The target is an ABM domain-containing protein from Gammaproteobacteria.

Target sequence: MGKESIQLVVDFDIHELDTFLSVAQACSDYVASNEAGTLNYDWYIAPDKKSGKLLETYENQQALETHLLGPVFTEIGPQFKKSIRWQAFQSFGELPPLFHELLGAIPNENWPTAAIKLRG

Starting nanobody, numbered sequentially along its chain: QVQLVESGGGLVQAGGSLRLSCAVSGRTFSDYSFGWFRQAPGKEREFVAGIYADGENTYVADSAKGRFTISRDNAKNSVYLQMDSLKPEDTALYYCAAFDSNSFFYIVLAPSYDYWGQGTQVTVSS

The predicted pose of the binder on its target:
């Protein structure tokens, strides 16, 4: 049940670009080195550099929980401070209960079940 | 721009109850999420309970689940921590803290919080 991949699309506004880029890079460096279950973690910036999207893919619920409890959230992410403002989450796949405990106040739209998958 | 003043601490016997209040000054009370943290002598500050800006989503640390309840009153610009079944290990300086819900928002993490009160002492005697 918790073996299917989970994808997230996170929308945010950018208020201070240099801080955003520095902290986002630190998050990505940590994920690349330490989170084998995080399959994608890609930051996109709109052409005017005032908004962005973070695209995340986790191999399963446990991988997402590892990320939620790990240093990206507990140590690095708080350094964003006011350089960004989170707007909304879209998610694809069944979210673990921990997601709602930690992030449930942010507007989110969950699509828990794929009707057709390229690979099982 | 936001100031937090805690009150309601004091001395109480084990098994007793206290209600902490956090009076919040500033214009945008409803845009903020709040947390209660505590720090006992010689220990690190730890999360106790938090309430998101929507007023419905709360999170209580495992050590306090079933005993403590956090609430907010937007009309009074106040946050409350109801503490029941108090234990000696609950003895600590209790802090109210606030952060803008649309910044980094992990309610359990002290670095998420932009504004902090000075604290109110809770002492639970055995």
């Amino acid at each position: 049940m918790g073996k299917e991949s989970i994808q997230l699309v996170v929308d945010f506004d950018i208020h201070e670009l240099d801080t955003f880029l520095s902290v986002a890079q630190a998050c990505s460096d940590y994920v690349a080195s330490n989170e084998a279950g995080t399959l994608n973690y890609d930051w996109y910036i709109a052409p005017d550099k005032k908004s962005g999207k973070l695209l995340e893919t986790y191999e399963n619920q446990q991988a997402l929980e590892t990320h939620l409890l790990g240093p990206v959230f507990t140590e690095i992410g708080p350094q964003f401070k006011k350089s960004i403002r989170w707007q909304a989450f879209q998610s694809f796949g069944e979210l673990p209960p921990l997601f709602h405990e930690l992030l449930g106040a942010i507007p989110n739209e969950n699509w828990p079940t794929a009707a057709i998958k390229l690979r099982g | 721009q936001v100031q937090l003043v805690e009150s309601g601490g004091g001395l109480v016997q084990a098994g007793g109850s206290l209600r902490l209040s956090c009076a919040v000054s500033g214009r945008t009370f409803s845009d903020y999420s709040f947390g209660w943290f505590r720090q006992a002598p010689g220990k690190e500050r730890e999360f106790v309970a938090g309430i998101y800006a929507d007023g419905e989503n709360t999170y209580v640390a495992d050590s306090a689940k079933g005993r403590f309840t956090i609430s907010r009153d937007n009309a009074k610009n106040s946050v409350y921590l109801q503490m029941d079944s108090l234990k000696p290990e609950d003895t600590a300086l209790y802090y109210c803290a606030a952060f803008d819900s649309n910044s980094f928002f992990y309610i359990v993490l002290a670095p998420s919080y932009d504004y902090w009160g000075q604290g109110t002492q809770v002492t639970v005697s055995s």

All structures and binding effects described here are inferred by computation, not observed in experiments.

Is D54F+N102E+F104Q+P111M a gain-of-affinity combination? No, it reduces predicted affinity. In the starting binder's CDR3, N102 hydrogen-bonds to target R85 and the W86 backbone, F104 lies against target F73, G77 and W86, and P111 rests on target P78. D54, in CDR2, has no steady partner. The variant cannot be placed reliably on the target. Putting polar glutamine against aromatic rings may be costly, but the step does not separate the replacements.

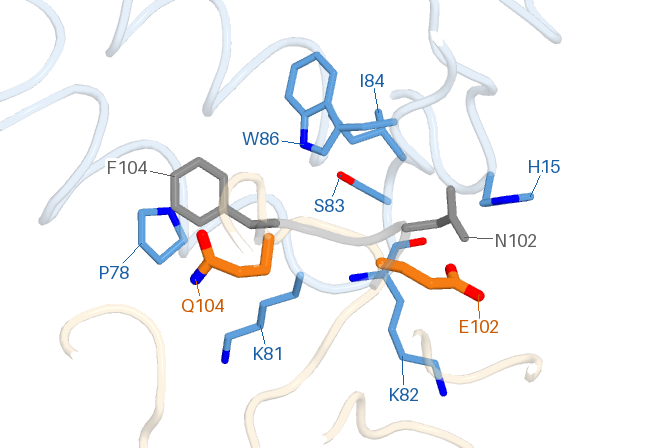
Binder replacements F104Q and N102E are shown with target P78, K81, I84 and W86, with old side chains gray, new ones orange and target residues blue. These views use one predicted model apiece and draw its polar contacts as dashes; the text follows the consensus of the predictions, so the two can differ.

Following S103K+L109F, how does the binder compare with the current lead, still the starting design? It is predicted to bind worse. In CDR3, S103 hydrogen-bonds through its backbone to target W86, and L109 leans on target T74. Both replacements add bulk, and lysine brings positive charge toward a basic stretch of the target. Either could interfere, though no dependable complex emerges to show how.

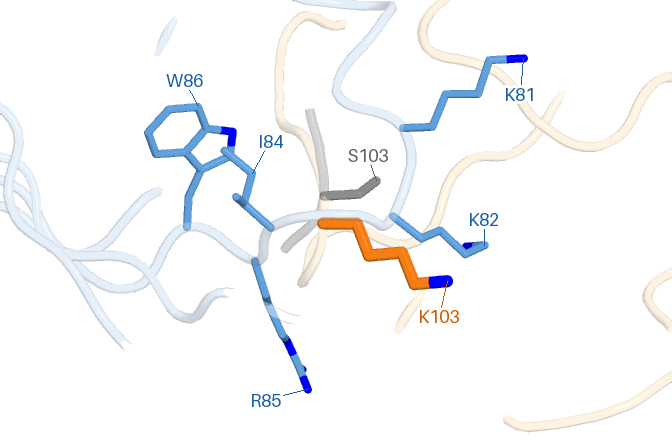
Binder S103K is shown with target K81, K82, R85 and W86, the variant laid onto the earlier design's pose.

Does Y59K+N102S help or hurt? Neither: predicted binding is about the same, and the current lead stays. Binder position 59, in CDR2, only grazes the target with either side chain. The shorter S102 still touches target R85, but trades the hydrogen bonds to R85 and W86 for one to the I84 backbone. The binder shifts, its F105 reaching target V10 and its Y106 moving from target L68, L102 and L103 toward G77 and P78. These gains and losses may offset each other.

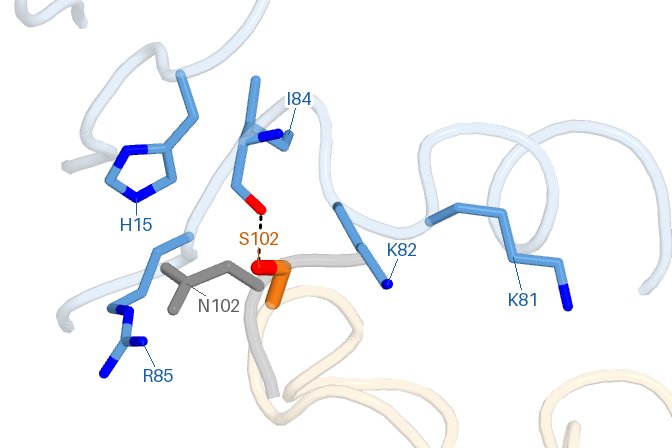
Binder N102S is shown with target K82, I84 and R85, the old binder laid onto the new pose.

Does N102I+Y106P hurt binding? Yes, the prediction is weaker binding. Y106, in the binder's CDR3, nestles among target L68, F73, L102 and L103 and hydrogen-bonds to the L68 backbone. Proline lacks its ring and hydroxyl and constrains the loop, while isoleucine cannot make the side-chain hydrogen bonds of binder N102. The variant's placement is uncertain, and either loss could be responsible.

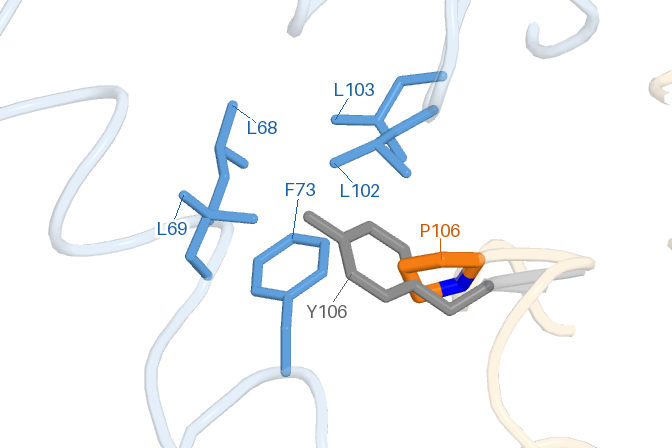
Binder Y106P is shown with target L68, F73, L102 and L103.

Does the N102Q+L109V variant bind less well than the current lead? No, it is predicted to bind better, and it becomes the current lead. Binder Q102 keeps the hydrogen bond to target R85 and the backbone pairing with W86, although a further bond to the W86 backbone is lost. The smaller V109 still meets target T74, and N57 in CDR2 now touches target A105. The longer amide or the trimmer hydrophobic group may let the loop settle more comfortably, but neither is tested alone.

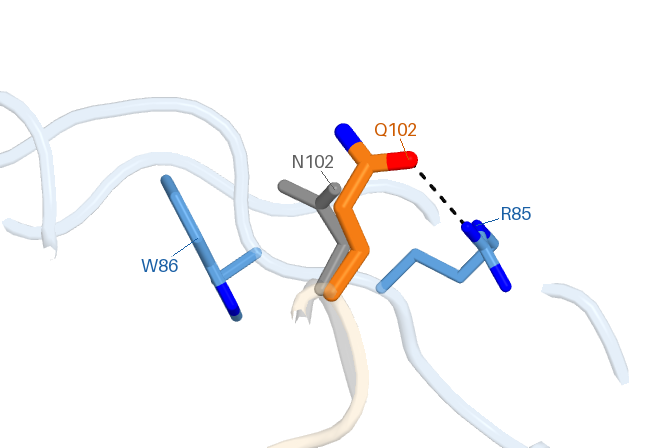
Binder N102Q is shown with target R85 and W86.

Is N57I+S101T+Y106G+S112D a gain-of-affinity combination? No, predicted affinity falls sharply. In the current lead, N57 touches target A105, S101 hydrogen-bonds through its backbone to target W86, and S112 brushes target P78. No credible arrangement is found for the variant. Glycine removes the entire Y106 side chain from the target's hydrophobic patch, a plausible cause, though the other replacements may contribute.

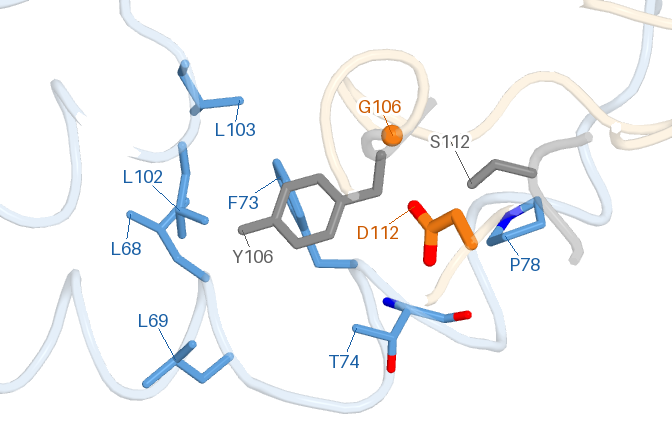
Binder Y106G and S112D are shown with target L68, F73, P78, L102 and L103.

Following S33N+S112N, how does the binder compare with the current lead? It binds worse in the prediction. Binder S33, in CDR1, has no steady target contact, and S112, in CDR3, only skims target P78. Both become somewhat larger polar residues, and the variant has no well-defined position on the target. These sparse contacts do not explain the decline.

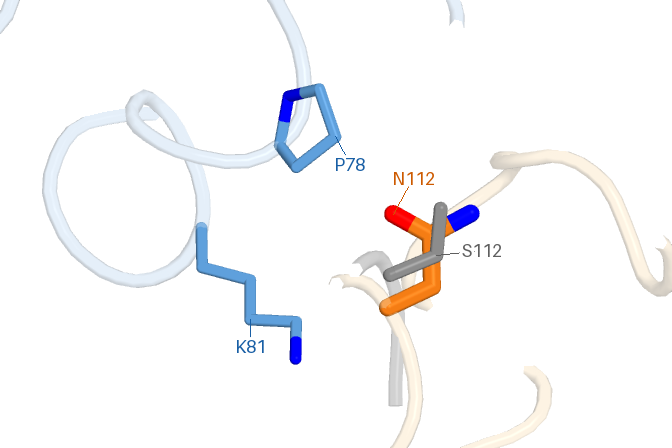
Binder S112N is shown with target P78 and K81.

Does E56V+F104A+V108H+S112N help or hurt? It helps greatly in the prediction, and this variant becomes the current lead. Binder position 56 stays free of steady contacts, and position 108 still just brushes target L102. A104 gives up the old ring's contacts with target F73 and G77 and only grazes W86, while N112 settles against target P78.

Elsewhere in the binder, F105 gains contact with target F73 and F89, Q102 hydrogen-bonds to target Q87, and Y52 loses its bond to the target's L102 backbone. Removing the ring at 104 may make room for its neighbor on F73, although no single replacement can take the credit. S112N features in both a loss and a gain, so its context seems to matter.

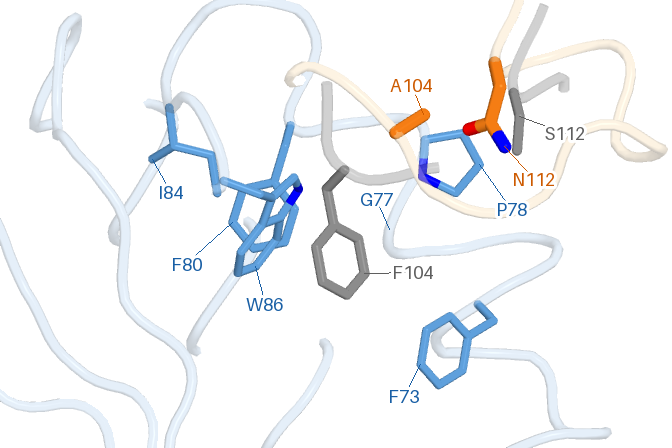
Binder F104A and S112N are shown with target F73, G77, P78 and W86.

Does S33N+D54N hurt binding? No, it is predicted to help, and both replacements join the current lead. Binder N33 has no steady target partner, and N54, like the aspartate before it, only skims target A105. The contacts leave the gain unexplained. Removing a negative charge from CDR2 or subtly reshaping the loops might matter. S33N was also part of a losing step, so it is not clearly useful by itself.

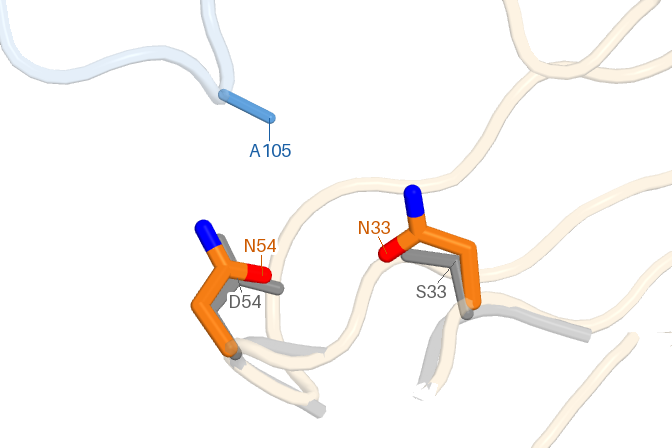
Binder D54N and S33N are shown with target A105.

Does the Q102M+F105I variant bind less well than the current lead? Yes, its predicted binding is weaker. Binder M102 keeps the backbone pairing with target W86 and spreads onto I106 and P107, but loses glutamine's side-chain hydrogen bonds, including those to R85 and Q87. Binder I105 touches the same target residues as the phenylalanine: F73, W86, L103 and I106. In CDR2, Y52 and N54 gain bonds to the target backbone while N57 leaves A105. Those gains apparently cannot make up for the missing amide, the missing ring, or both.

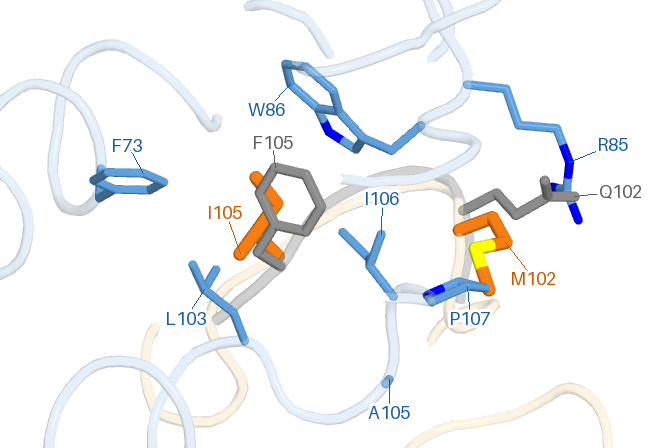
Binder F105I and Q102M are shown with target F73, R85, W86, L103 and I106.

Is F105L+Y106R a gain-of-affinity combination? No, computed affinity drops. Binder L105 holds on to target F73 and W86 and reaches F89, but loses L103 and I106. Binder R106 preserves the hydrogen bond to the target's L68 backbone, yet also loses L103. Binder Y52 and N57 both leave target A105. A smaller side chain and a charged one probably suit this hydrophobic surface less well than the aromatic pair.

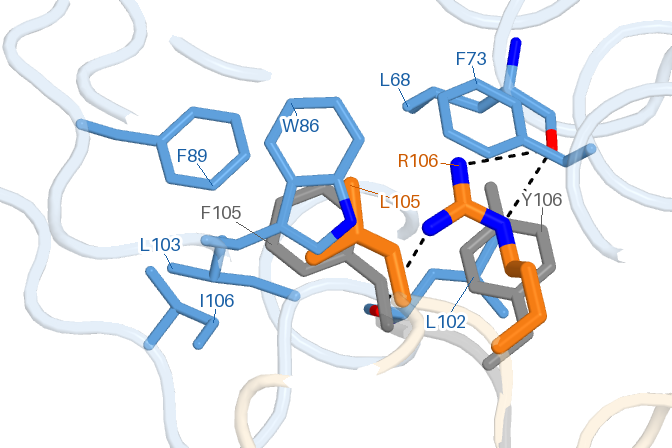
Binder F105L and Y106R are shown with target L68, F73, W86, L103 and I106.

Following N57S+F105D, how does the binder compare with the current lead? It is expected to bind far worse. Serine shortens the binder side chain touching target A105, and aspartate puts a charge where F105 sits among target F73, W86, L103 and I106. The variant yields no trustworthy complex. The cost of burying a carboxylate among nonpolar groups is the likelier explanation.

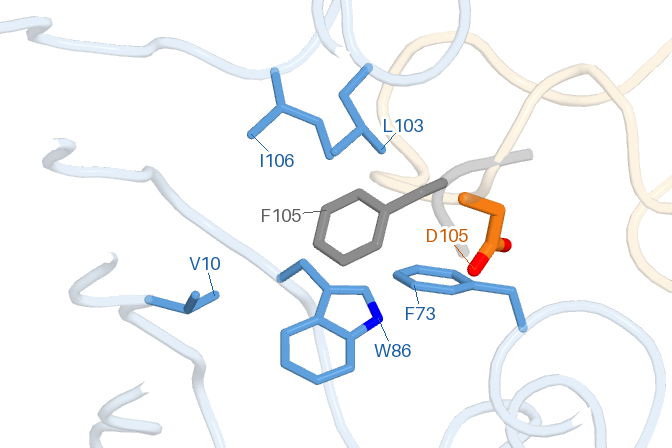
Binder F105D is shown with target V10, F73, W86, L103 and I106.

Does Y52F+Y106F help or hurt? It hurts predicted binding badly. Each replacement removes only a hydroxyl. Binder F106 remains in the hydrophobic patch but cannot hydrogen-bond to the target's L68 backbone, and F52 moves from target A105 to L103 and G104. The binder shifts, forming new backbone bonds to target L102 and G104 but losing the salt bridge from its D100 to target R85 and the contact of its N57 with target A105. One or both hydroxyls may help hold the binder in position.

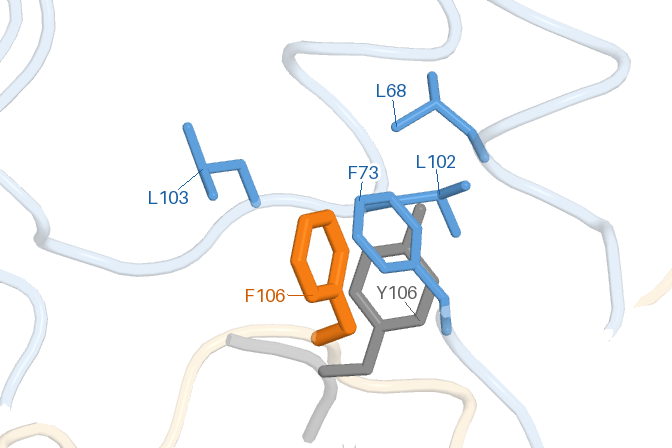
Binder Y106F is shown with target L68, F73, L102 and L103.

Does S103T+N112K hurt binding? Yes, it is predicted to hurt severely. Binder S103 lightly touches target K81 and W86, and N112 rests against target P78. The variant cannot be positioned with any certainty. Threonine's branch may crowd the loop, or lysine may be repelled by the target's nearby K81, but the contacts do not settle the cause.

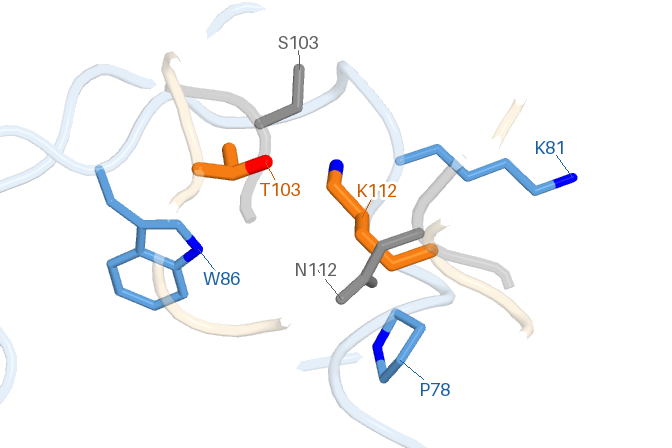
Binder S103T and N112K are shown with target P78, K81 and W86.

Does the Y59D+F105Y variant bind less well than the current lead? Yes, much less well in the prediction. Binder Y59 now hydrogen-bonds to target E101 and lies against E101 and L102, a larger role than it had when Y59K was tried. Aspartate loses these contacts and may be repelled by E101. Binder Y105 keeps the phenylalanine's partners, so the visible loss is at 59, although adding a hydroxyl in nonpolar surroundings could also be costly.

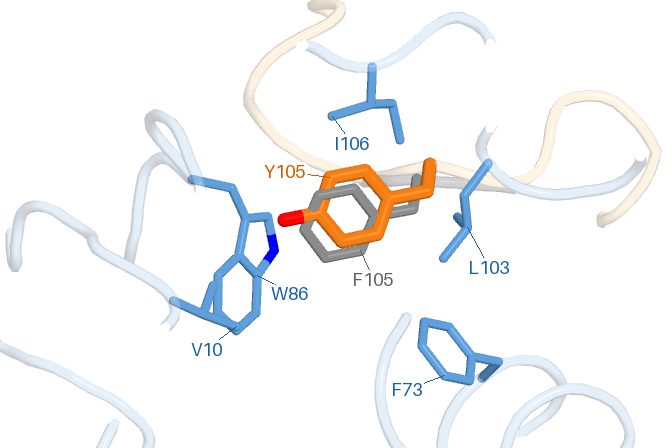
Binder F105Y is shown with target F73, W86, L103 and I106.

Is N54V+F105L+Y106I+V109M a gain-of-affinity combination? No, it greatly reduces predicted affinity. Binder V54 makes fuller contact with target A105 as N57 loses it, M109 stays on target T74, and Y52 regains its bond to the target's L102 backbone. However, binder L105 loses target L103, and I106 retains only target F73, giving up L102, L103 and the bond to L68. Aliphatic side chains seem unable to cover the surface that the rings do.

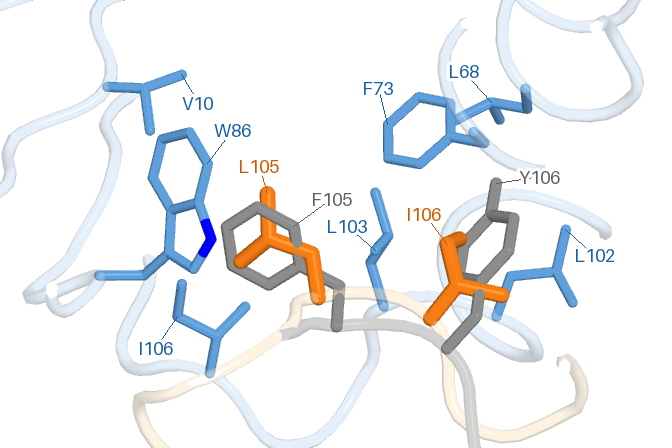
Binder F105L and Y106I are shown with target L68, F73, W86, L102 and L103.

The best design overall carries S33N+D54N+E56V+N102Q+F104A+V108H+L109V+S112N. It is predicted to bind far better than the starting nanobody, with a confidently modelled interface.

Its sequence: QVQLVESGGGLVQAGGSLRLSCAVSGRTFSDYNFGWFRQAPGKEREFVAGIYANGVNTYVADSAKGRFTISRDNAKNSVYLQMDSLKPEDTALYYCAAFDSQSAFYIHVAPNYDYWGQGTQVTVSS

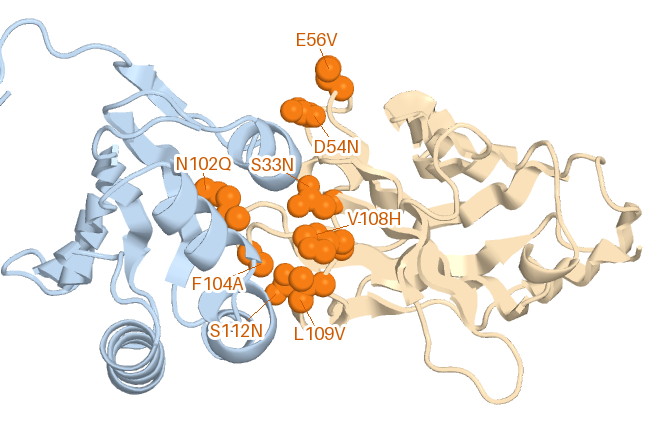
The whole final complex is shown with the target pale blue, the binder pale orange and the side chains that differ from the start as orange spheres.

For this target, the predictions favor an aromatic pair in CDR3: phenylalanine at 105 against target F73, W86, L103 and I106, and tyrosine at 106 against target F73, L102 and L103, with its hydroxyl available to the L68 backbone. Position 104 needs no ring, and the best design has alanine there. Along the target's strand, they favor glutamine at binder 102, bonding to R85, W86 and Q87.

Around this core, binder D100 and D114 form salt bridges with target R85 and K82. Compact V109 meets target T74, and binder P111 and N112 meet target P78. In CDR2, Y59 engages target E101 and L102, while Y52 and N57 rest on target A105.

The predictions argue against replacing either ring at binder 105 or 106, stripping the hydroxyls from 52 and 106 together, or using a nonpolar residue at 102. Enlarging 103, an acid at 59 and a charge at 112 also appear only in losing variants. Because every step combines replacements, these preferences for individual positions remain inferences.